Side-chain preferences of a nanobody against a bacterial tetratricopeptide repeat protein

The target is a bacterial tetratricopeptide repeat protein, or possibly one domain of it, and the binder is a nanobody.

Target sequence: MAGQMDEAIKLYQQSIEIFPTAEAHTFLGWAYSFKGRLEDAIAECQKAIEVDPDFGNPYNDIGAYLIELGQYDEALPWLEQATQAKRYDAYFYAHYNMGRVWEQKGNWMRALSCYQEAYRLNPDYTLAERAMIRVRAKLN

Starting nanobody sequence: EVQLVESGGGLVQAGGSLGLSCSASGLTISDKGMGWYRQAPGKQREFVARIFYLGVTDYADTVKGRFTISRDNAKNTVYLQMNSLKPEDTAVYYCSSMVQVGLEYWGQGTLVTVSS

Here is the predicted structure of the unmutated complex.
Amino acid sequence: MAGQMDEAIKLYQQSIEIFPTAEAHTFLGWAYSFKGRLEDAIAECQKAIEVDPDFGNPYNDIGAYLIELGQYDEALPWLEQATQAKRYDAYFYAHYNMGRVWEQKGNWMRALSCYQEAYRLNPDYTLAERAMIRVRAKLN
Amino acid sequence: EVQLVESGGGLVQAGGSLGLSCSASGLTISDKGMGWYRQAPGKQREFVARIFYLGVTDYADTVKGRFTISRDNAKNTVYLQMNSLKPEDTAVYYCSSMVQVGLEYWGQGTLVTVSS
Repeated sequence: MAGQMDEAIKLYQQSIEIFPTAEAHTFLGWAYSFKGRLEDAIAECQKAIEVDPDFGNPYNDIGAYLIELGQYDEALPWLEQATQAKRYDAYFYAHYNMGRVWEQKGNWMRALSCYQEAYRLNPDYTLAERAMIRVRAKLN
Repeated sequence: EVQLVESGGGLVQAGGSLGLSCSASGLTISDKGMGWYRQAPGKQREFVARIFYLGVTDYADTVKGRFTISRDNAKNTVYLQMNSLKPEDTAVYYCSSMVQVGLEYWGQGTLVTVSS
């Protein structure tokens, strides 16, 4: 599996050399993240933003990678930009990830607000619903 | 409402072939990562195959050369062609869609039984 991912990365890099898109860079970032290469994943997301700064996905992904690296304060501005991107179809997930940051920092009120917004945007996203219940219990 | 619906499962003899399909509704698969996973009774769910945006594919070692993942973006459907089936391939097969890092949708699964 790991060697197959290395081959996929190489082929994807070659494809990008011919026709770079924000989507292609974002997917290459996912491939790096699967291998635990989070700094390389962030770098590819930044290249995606250079190609199309209106594309929301790489902003969210940088935030998610920074959360995994334990860099919560640095993640928040990226996640906020994802919520304001002109072209994004998962705004609820960016709000959910912001909630994860505030919850990790122990700010239950801000975490709840973020999770409530994620649930409002996508009521079918059960992780946000469960997070709201969990955090609300802490505020009682 | 995102739904992934698998079909094509059934009973097949060892050495046989079976084609699975996964129809998506409530999301467009053309810019998503799509995959197949399986879970045998009493075991953990395991990776089978995935197809990235632009058609790059990845397979578990246990299925390489026997299984082929493909997609039809116009039909919003992903497929798994399974050849040279073995009893060890018996499992519930799940379709997945990777929408974002850490955000995945899953189907309810389709049972494949391979008899010896």

The target site combines helical residues, including Met5, Tyr12, Phe27, Trp30, Phe34, Asp61 and Tyr93, with loop residues such as Tyr88 and Asp89. Both chains are numbered sequentially, without an antibody numbering scheme. All structures and effects on binding are computed rather than measured, and may be mistaken. Each mutant is made from, and compared with, the current lead, initially the starting nanobody, which cannot be placed reliably on the target.

The first mutant, V56M in CDR2 with L103Y in CDR3, is a poorer predicted binder than the start. Both mutations enlarge a hydrophobic side chain, but neither design has a dependable binding geometry, so contacts cannot explain the result.

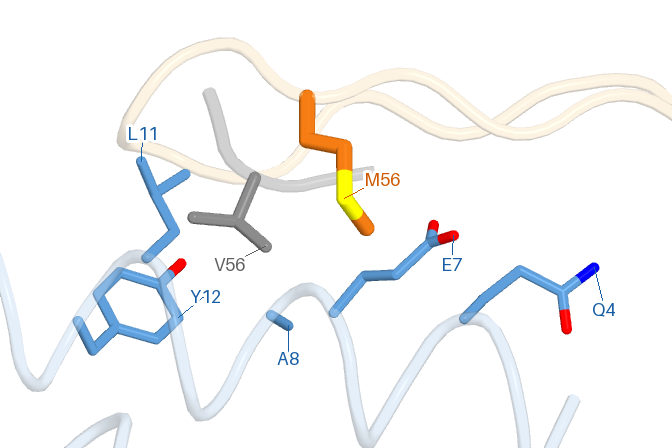
V56M near target Gln4, Glu7, Ala8, Leu11 and Tyr12, with the old side chain gray, the new one orange and the target's residues blue. Each close-up shows one of several predicted models, with close polar atoms joined by dashes; the text follows the consensus of the predictions, so the two can differ.

Combining F52S in CDR2 with Q100Y in CDR3 is computed to be unfavorable. One loop loses an aromatic ring and the other gains one. The placement remains uncertain, and the starting sequence is kept.

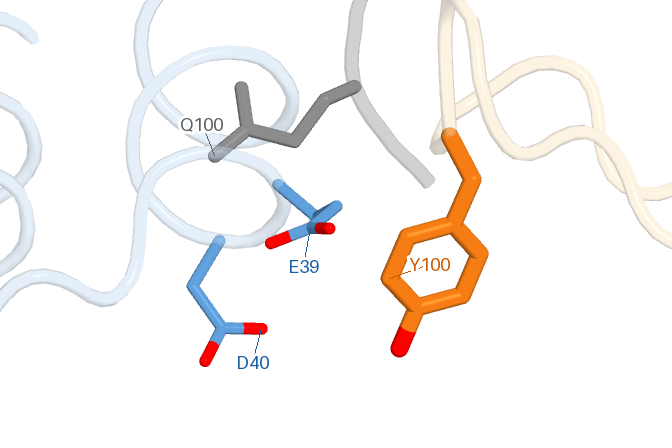
Q100Y with target Glu39 and Asp40, the old binder laid onto the new pose.

V101P, in CDR3, is expected to enhance affinity. A defined complex now emerges, in which binder Pro101 rests against target Trp30, Asp61 and Tyr65 and hydrogen bonds through its backbone to target Tyr93. Proline restricts the backbone and may steady the loop while offering a compact nonpolar surface to the aromatic rings. This mutant becomes the current lead.

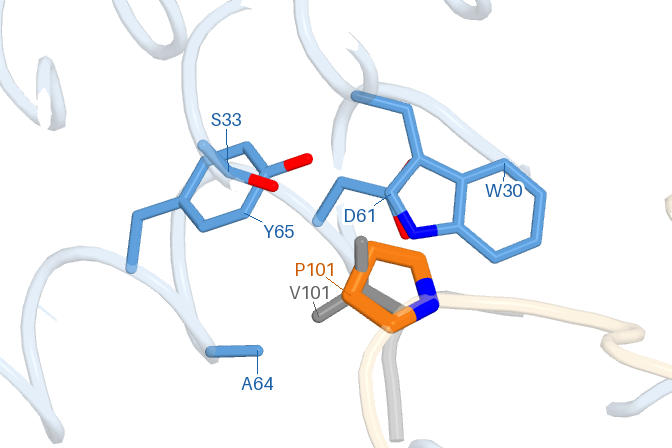
V101P among target Trp30, Ser33, Asp61, Ala64 and Tyr65.

F52V together with P101I gives a poorer predicted binder. Binder Ile101 keeps proline's contacts and adds target Phe34, while the smaller Val52 trades target Met5 and Phe34 for Tyr12 and Phe27. Binder Leu103 also leaves target Tyr125. Losing the aromatic ring may outweigh the added contact, though the two mutations cannot be separated.

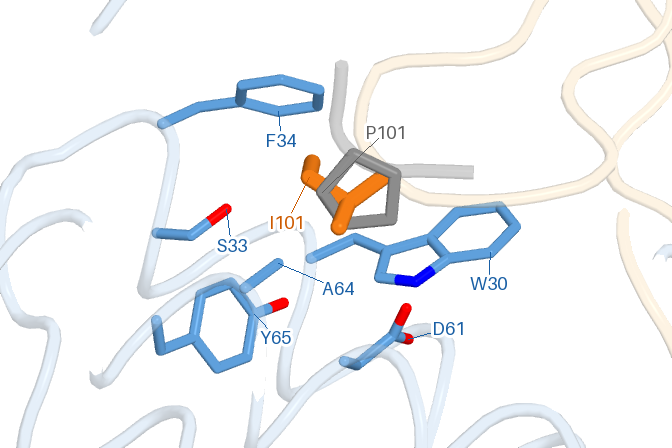
P101I beside target Trp30, Ser33, Phe34, Asp61, Ala64 and Tyr65.

The pairing of G55D in CDR2 with the reversion P101V is computed to be favorable. Binder Val101 retains proline's contacts and adds target Ala64. Binder Lys32 forms a salt bridge with target Asp89, and binder Met98 and Gln100 reach target Phe34 and Asn60, respectively. This mutant, now the current lead, differs from the start only by G55D, which therefore accounts for its advantage over that sequence. Neither glycine nor aspartate at 55 makes a lasting target contact, so the effect may be indirect, perhaps through the shape of CDR2.

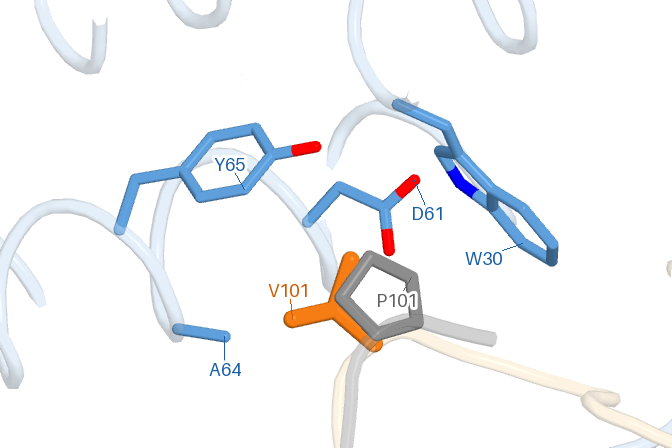
P101V with target Trp30, Asp61, Ala64 and Tyr65.

G33S in CDR1 with D58S in CDR2 is expected to reduce affinity sharply. Binder Gly33 only grazes target Phe27 and Trp30, whereas serine presses against Trp30. At binder position 58, aspartate's contacts with target Gln4 and Met5 dwindle to a faint touch on Gln4. Binder Phe52 also loses target Phe27 and Phe34. A hydroxyl may fit badly among these rings, and the shorter Ser58 may lack reach.

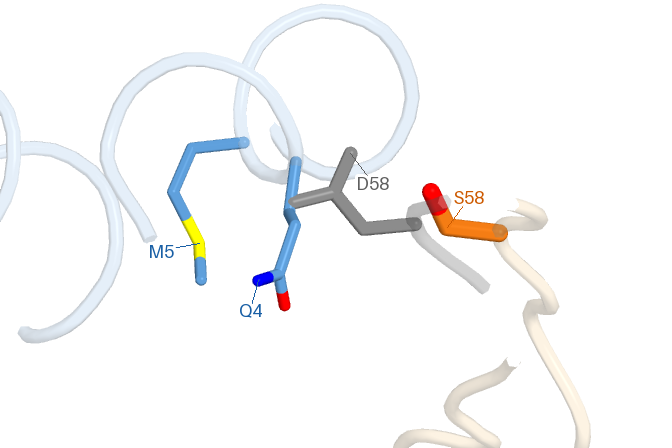
D58S next to target Gln4 and Met5.

The triple mutant F52I, Y59Q and V101I is a much poorer predicted binder. Binder Phe52 spans target Met5, Phe27, Trp30 and Phe34, but isoleucine keeps only Phe34 and picks up Tyr12. Binder Ile101 exchanges target Trp30 and Ala64 for Phe34. In CDR2, Gln59 merely brushes target Met1 and Gln4, where tyrosine has no stable contact. Both aliphatic replacements at 52 thus accompany a loss, suggesting that this broad nonpolar patch suits a ring.

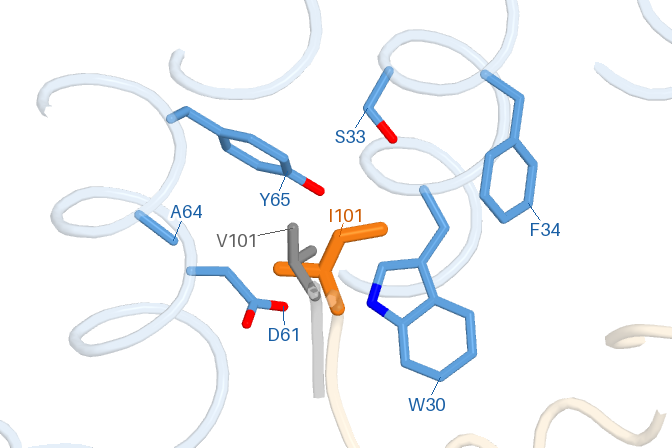
V101I amid target Trp30, Ser33, Phe34, Asp61, Ala64 and Tyr65.

Introducing G33A with M98Q, in CDR3, is computed to be strongly unfavorable. Binder Ala33 lies against target Trp30 more firmly than glycine does. Binder Gln98 keeps methionine's contact with target Trp30 but loses Phe34. A polar amide is plausibly a poor substitute for a thioether beside these rings, although alanine could contribute too.

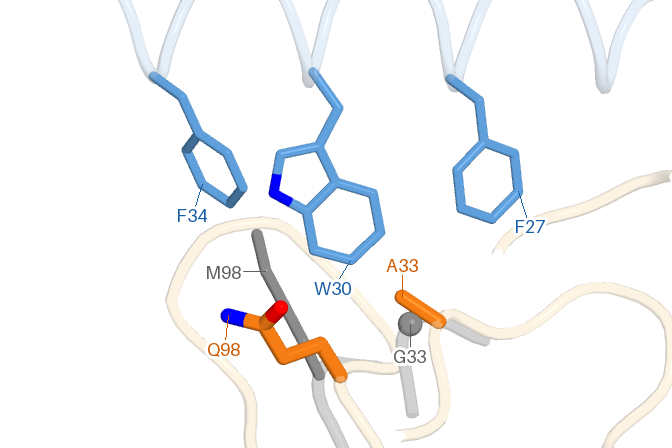
M98Q and G33A facing target Phe27, Trp30 and Phe34.

On its own, G33I is expected to reduce affinity greatly. Binder Ile33 engages target Phe27, Trp30 and Phe34, where glycine makes only glancing contact. More hydrophobic contact is therefore not necessarily useful. The branched side chain may crowd the interface or strain CDR1.

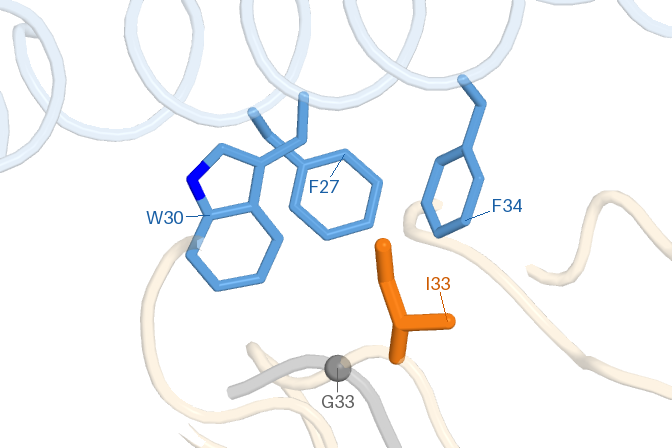
G33I against target Phe27, Trp30 and Phe34.

V101F alone yields a far poorer predicted binder. Binder Phe101 gives up target Trp30, Asp61 and Ala64, along with the backbone hydrogen bond to Tyr93, and lies instead against Ser33, Tyr65 and Glu68. Binder Met98 also loses target Phe34. The ring appears too large for the space that valine and proline occupy.

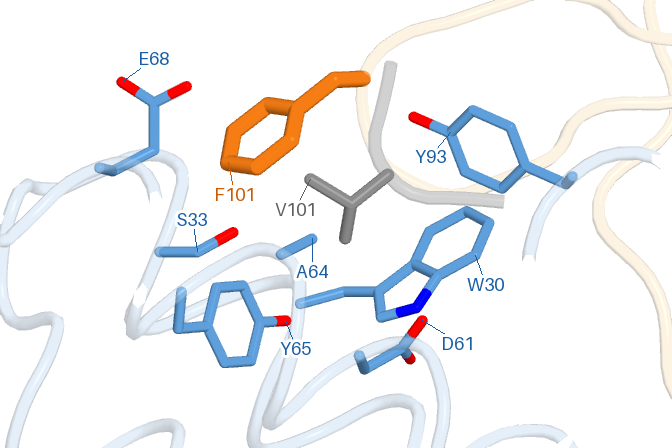
V101F with target Trp30, Ser33, Asp61, Ala64, Tyr65, Glu68 and Tyr93.

Together, G33A, F52Y and D58E are expected to enhance affinity. Binder Ala33, like glycine, only skims target Phe27 and Trp30. Binder Tyr52 preserves the ring's contacts with target Met5, Phe27 and Phe34, though not Trp30. The longer binder Glu58 keeps target Gln4, leaves Met5 and reaches Met1, hydrogen bonding to its backbone. Meanwhile, binder Val101 trades target Asp61, Ala64 and Tyr65 for Phe34. The new hydrogen bond is a plausible source of the gain, but no mutation can be credited individually. All three pass into the current lead.

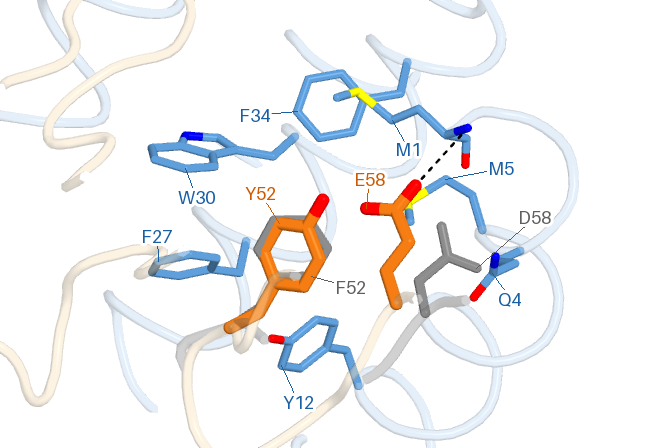
F52Y and D58E with target Met1, Gln4, Met5, Tyr12, Phe27, Trp30 and Phe34.

The combination of A33G, V56T and the CDR3 mutation Y105R is computed to be highly unfavorable. The mutant can no longer be positioned with confidence. In the current lead, binder Val56 sits against target Ala8, Leu11 and Tyr12, a nonpolar patch that may not suit threonine's hydroxyl, while binder Tyr105 lightly touches target Phe92 and Asn122. Glycine at 33 is tolerated in earlier leads, which casts some suspicion on the other two mutations.

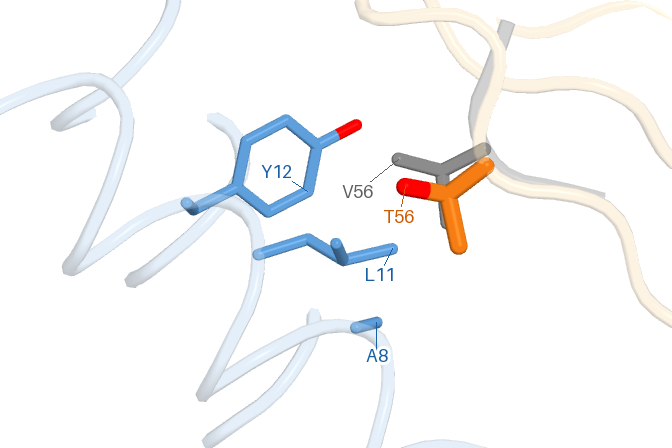
V56T near target Ala8, Leu11 and Tyr12, the mutant laid onto the earlier design's pose.

Reverting with E58D while adding Q100S is expected to reduce affinity. Binder Asp58 keeps target Gln4 but loses Met1 and its hydrogen bond. Binder Gln100 contacts target Asn57, Asn60, Tyr88 and Tyr93 and hydrogen bonds to Asp61 and Tyr88, whereas serine retains only the Tyr88 bond and the Tyr93 contact. A new backbone hydrogen bond from binder Val101 to target Asp61 apparently does not compensate for the shorter side chains.

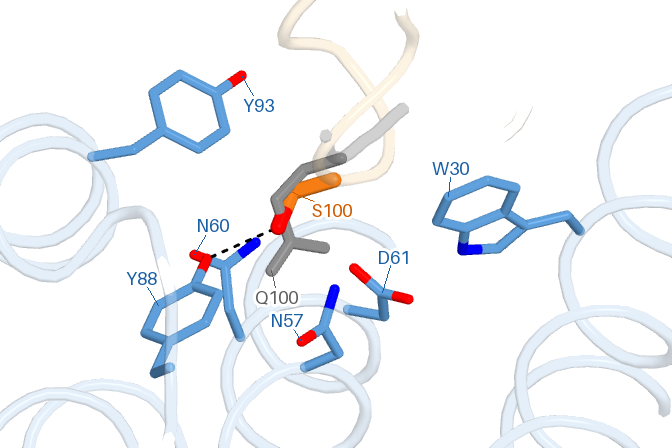
Q100S among target Trp30, Asn57, Asn60, Asp61, Tyr88 and Tyr93.

A33L with Y59S makes a much poorer predicted binder. Binder Leu33 leans on target Trp30 and Phe34, and position 59 loses the backbone hydrogen bond to target Gln4 that it makes in the current lead. Binder Glu58 also leaves target Met1, and binder Gln100 switches its hydrogen bond from target Asp61 to Asn60. As with isoleucine, bulk at 33 may displace neighboring contacts.

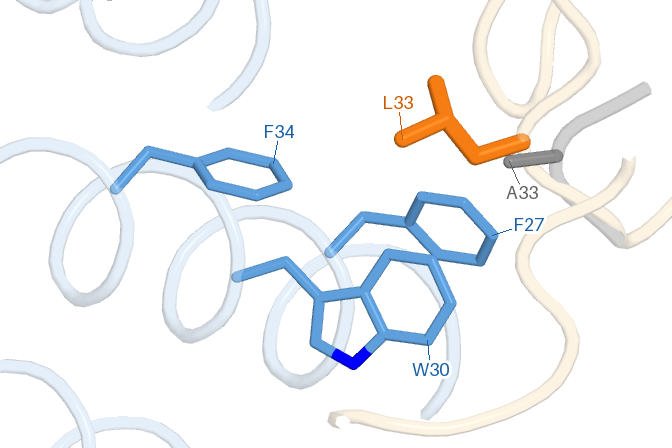
A33L beside target Phe27, Trp30 and Phe34.

Y53H in CDR2, again with Y59S, is computed to be unfavorable. Binder Tyr53 lies along target Tyr12, Glu23, Ala24 and Phe27, with a hydrogen bond to Thr21 and a backbone-mediated one to Tyr12. Histidine keeps most of this and adds a bond to Tyr12, but loses Thr21 and Ala24, probably for lack of reach. Binder Ser59 scarcely meets target Gln4, the nanobody shifts, and its Lys32 loses the salt bridge to target Asp89. Either mutation could be responsible.

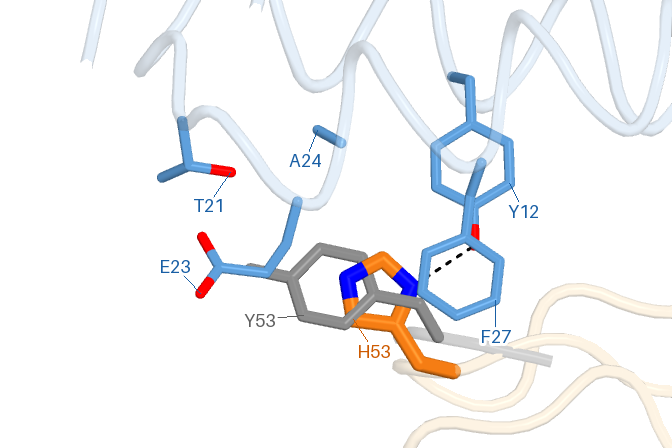
Y53H with target Tyr12, Thr21, Glu23, Ala24 and Phe27.

The single mutation M98I is expected to reduce affinity substantially. Isoleucine still contacts target Trp30, as methionine does, but binder Tyr52 and Val101 both lose target Phe34. Since glutamine also accompanies a loss here, the position seems to need a side chain that is both nonpolar and flexible.

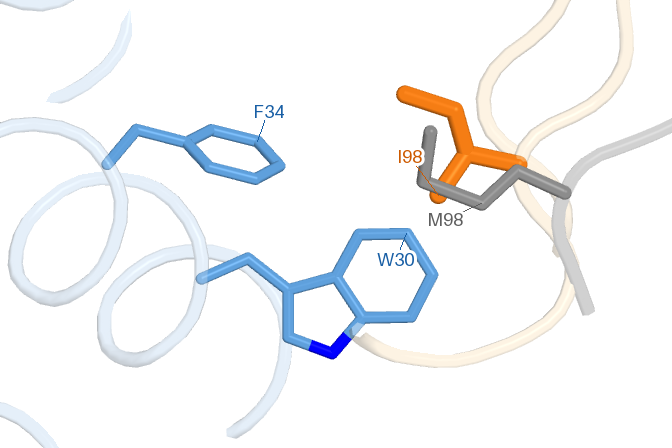
M98I next to target Trp30 and Phe34.

The best design overall carries G33A, F52Y, G55D and D58E. It is a far better predicted binder than the start, although its modelled interface is only moderately certain.

Final nanobody sequence: EVQLVESGGGLVQAGGSLGLSCSASGLTISDKAMGWYRQAPGKQREFVARIYYLDVTEYADTVKGRFTISRDNAKNTVYLQMNSLKPEDTAVYYCSSMVQVGLEYWGQGTLVTVSS

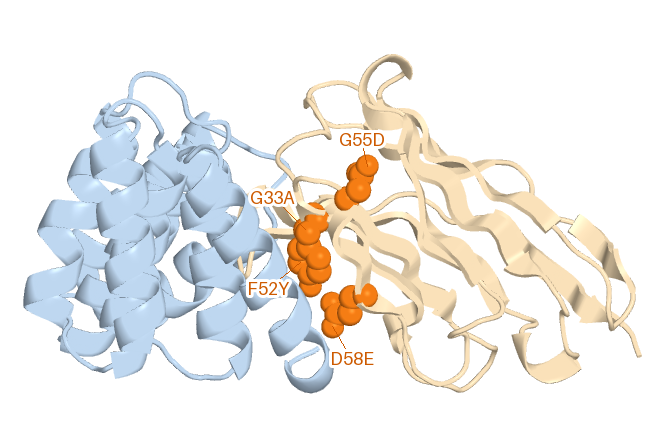
The final complex, with the target pale blue, the binder pale orange and the side chains that differ from the start as orange spheres.

Against this target, the predictions favor close but uncrowded coverage of its Phe27, Trp30 and Phe34. On the binder, this means an aromatic ring at 52, glycine or alanine at 33, methionine at 98, and a compact valine or proline at 101, whose backbone bonds to target Tyr93. Binder Tyr53 and Val56 cover the surface around target Tyr12, and binder Leu103 meets target Phe92, Tyr93 and Tyr125. Polar contacts appear to need the length of binder Glu58 and Gln100, supported by the salt bridge from binder Lys32 and the backbone bond at Tyr59. Binder Asp55 is favored despite having no steady contact.

The predictions argue most directly against bulk at binder position 33, phenylalanine at 101 and isoleucine at 98. Less certainly, because these mutations occur only in combination, they also disfavor removing the ring at 52, adding polarity at 56 or 98, and shortening the side chains at 53, 58, 59 and 100.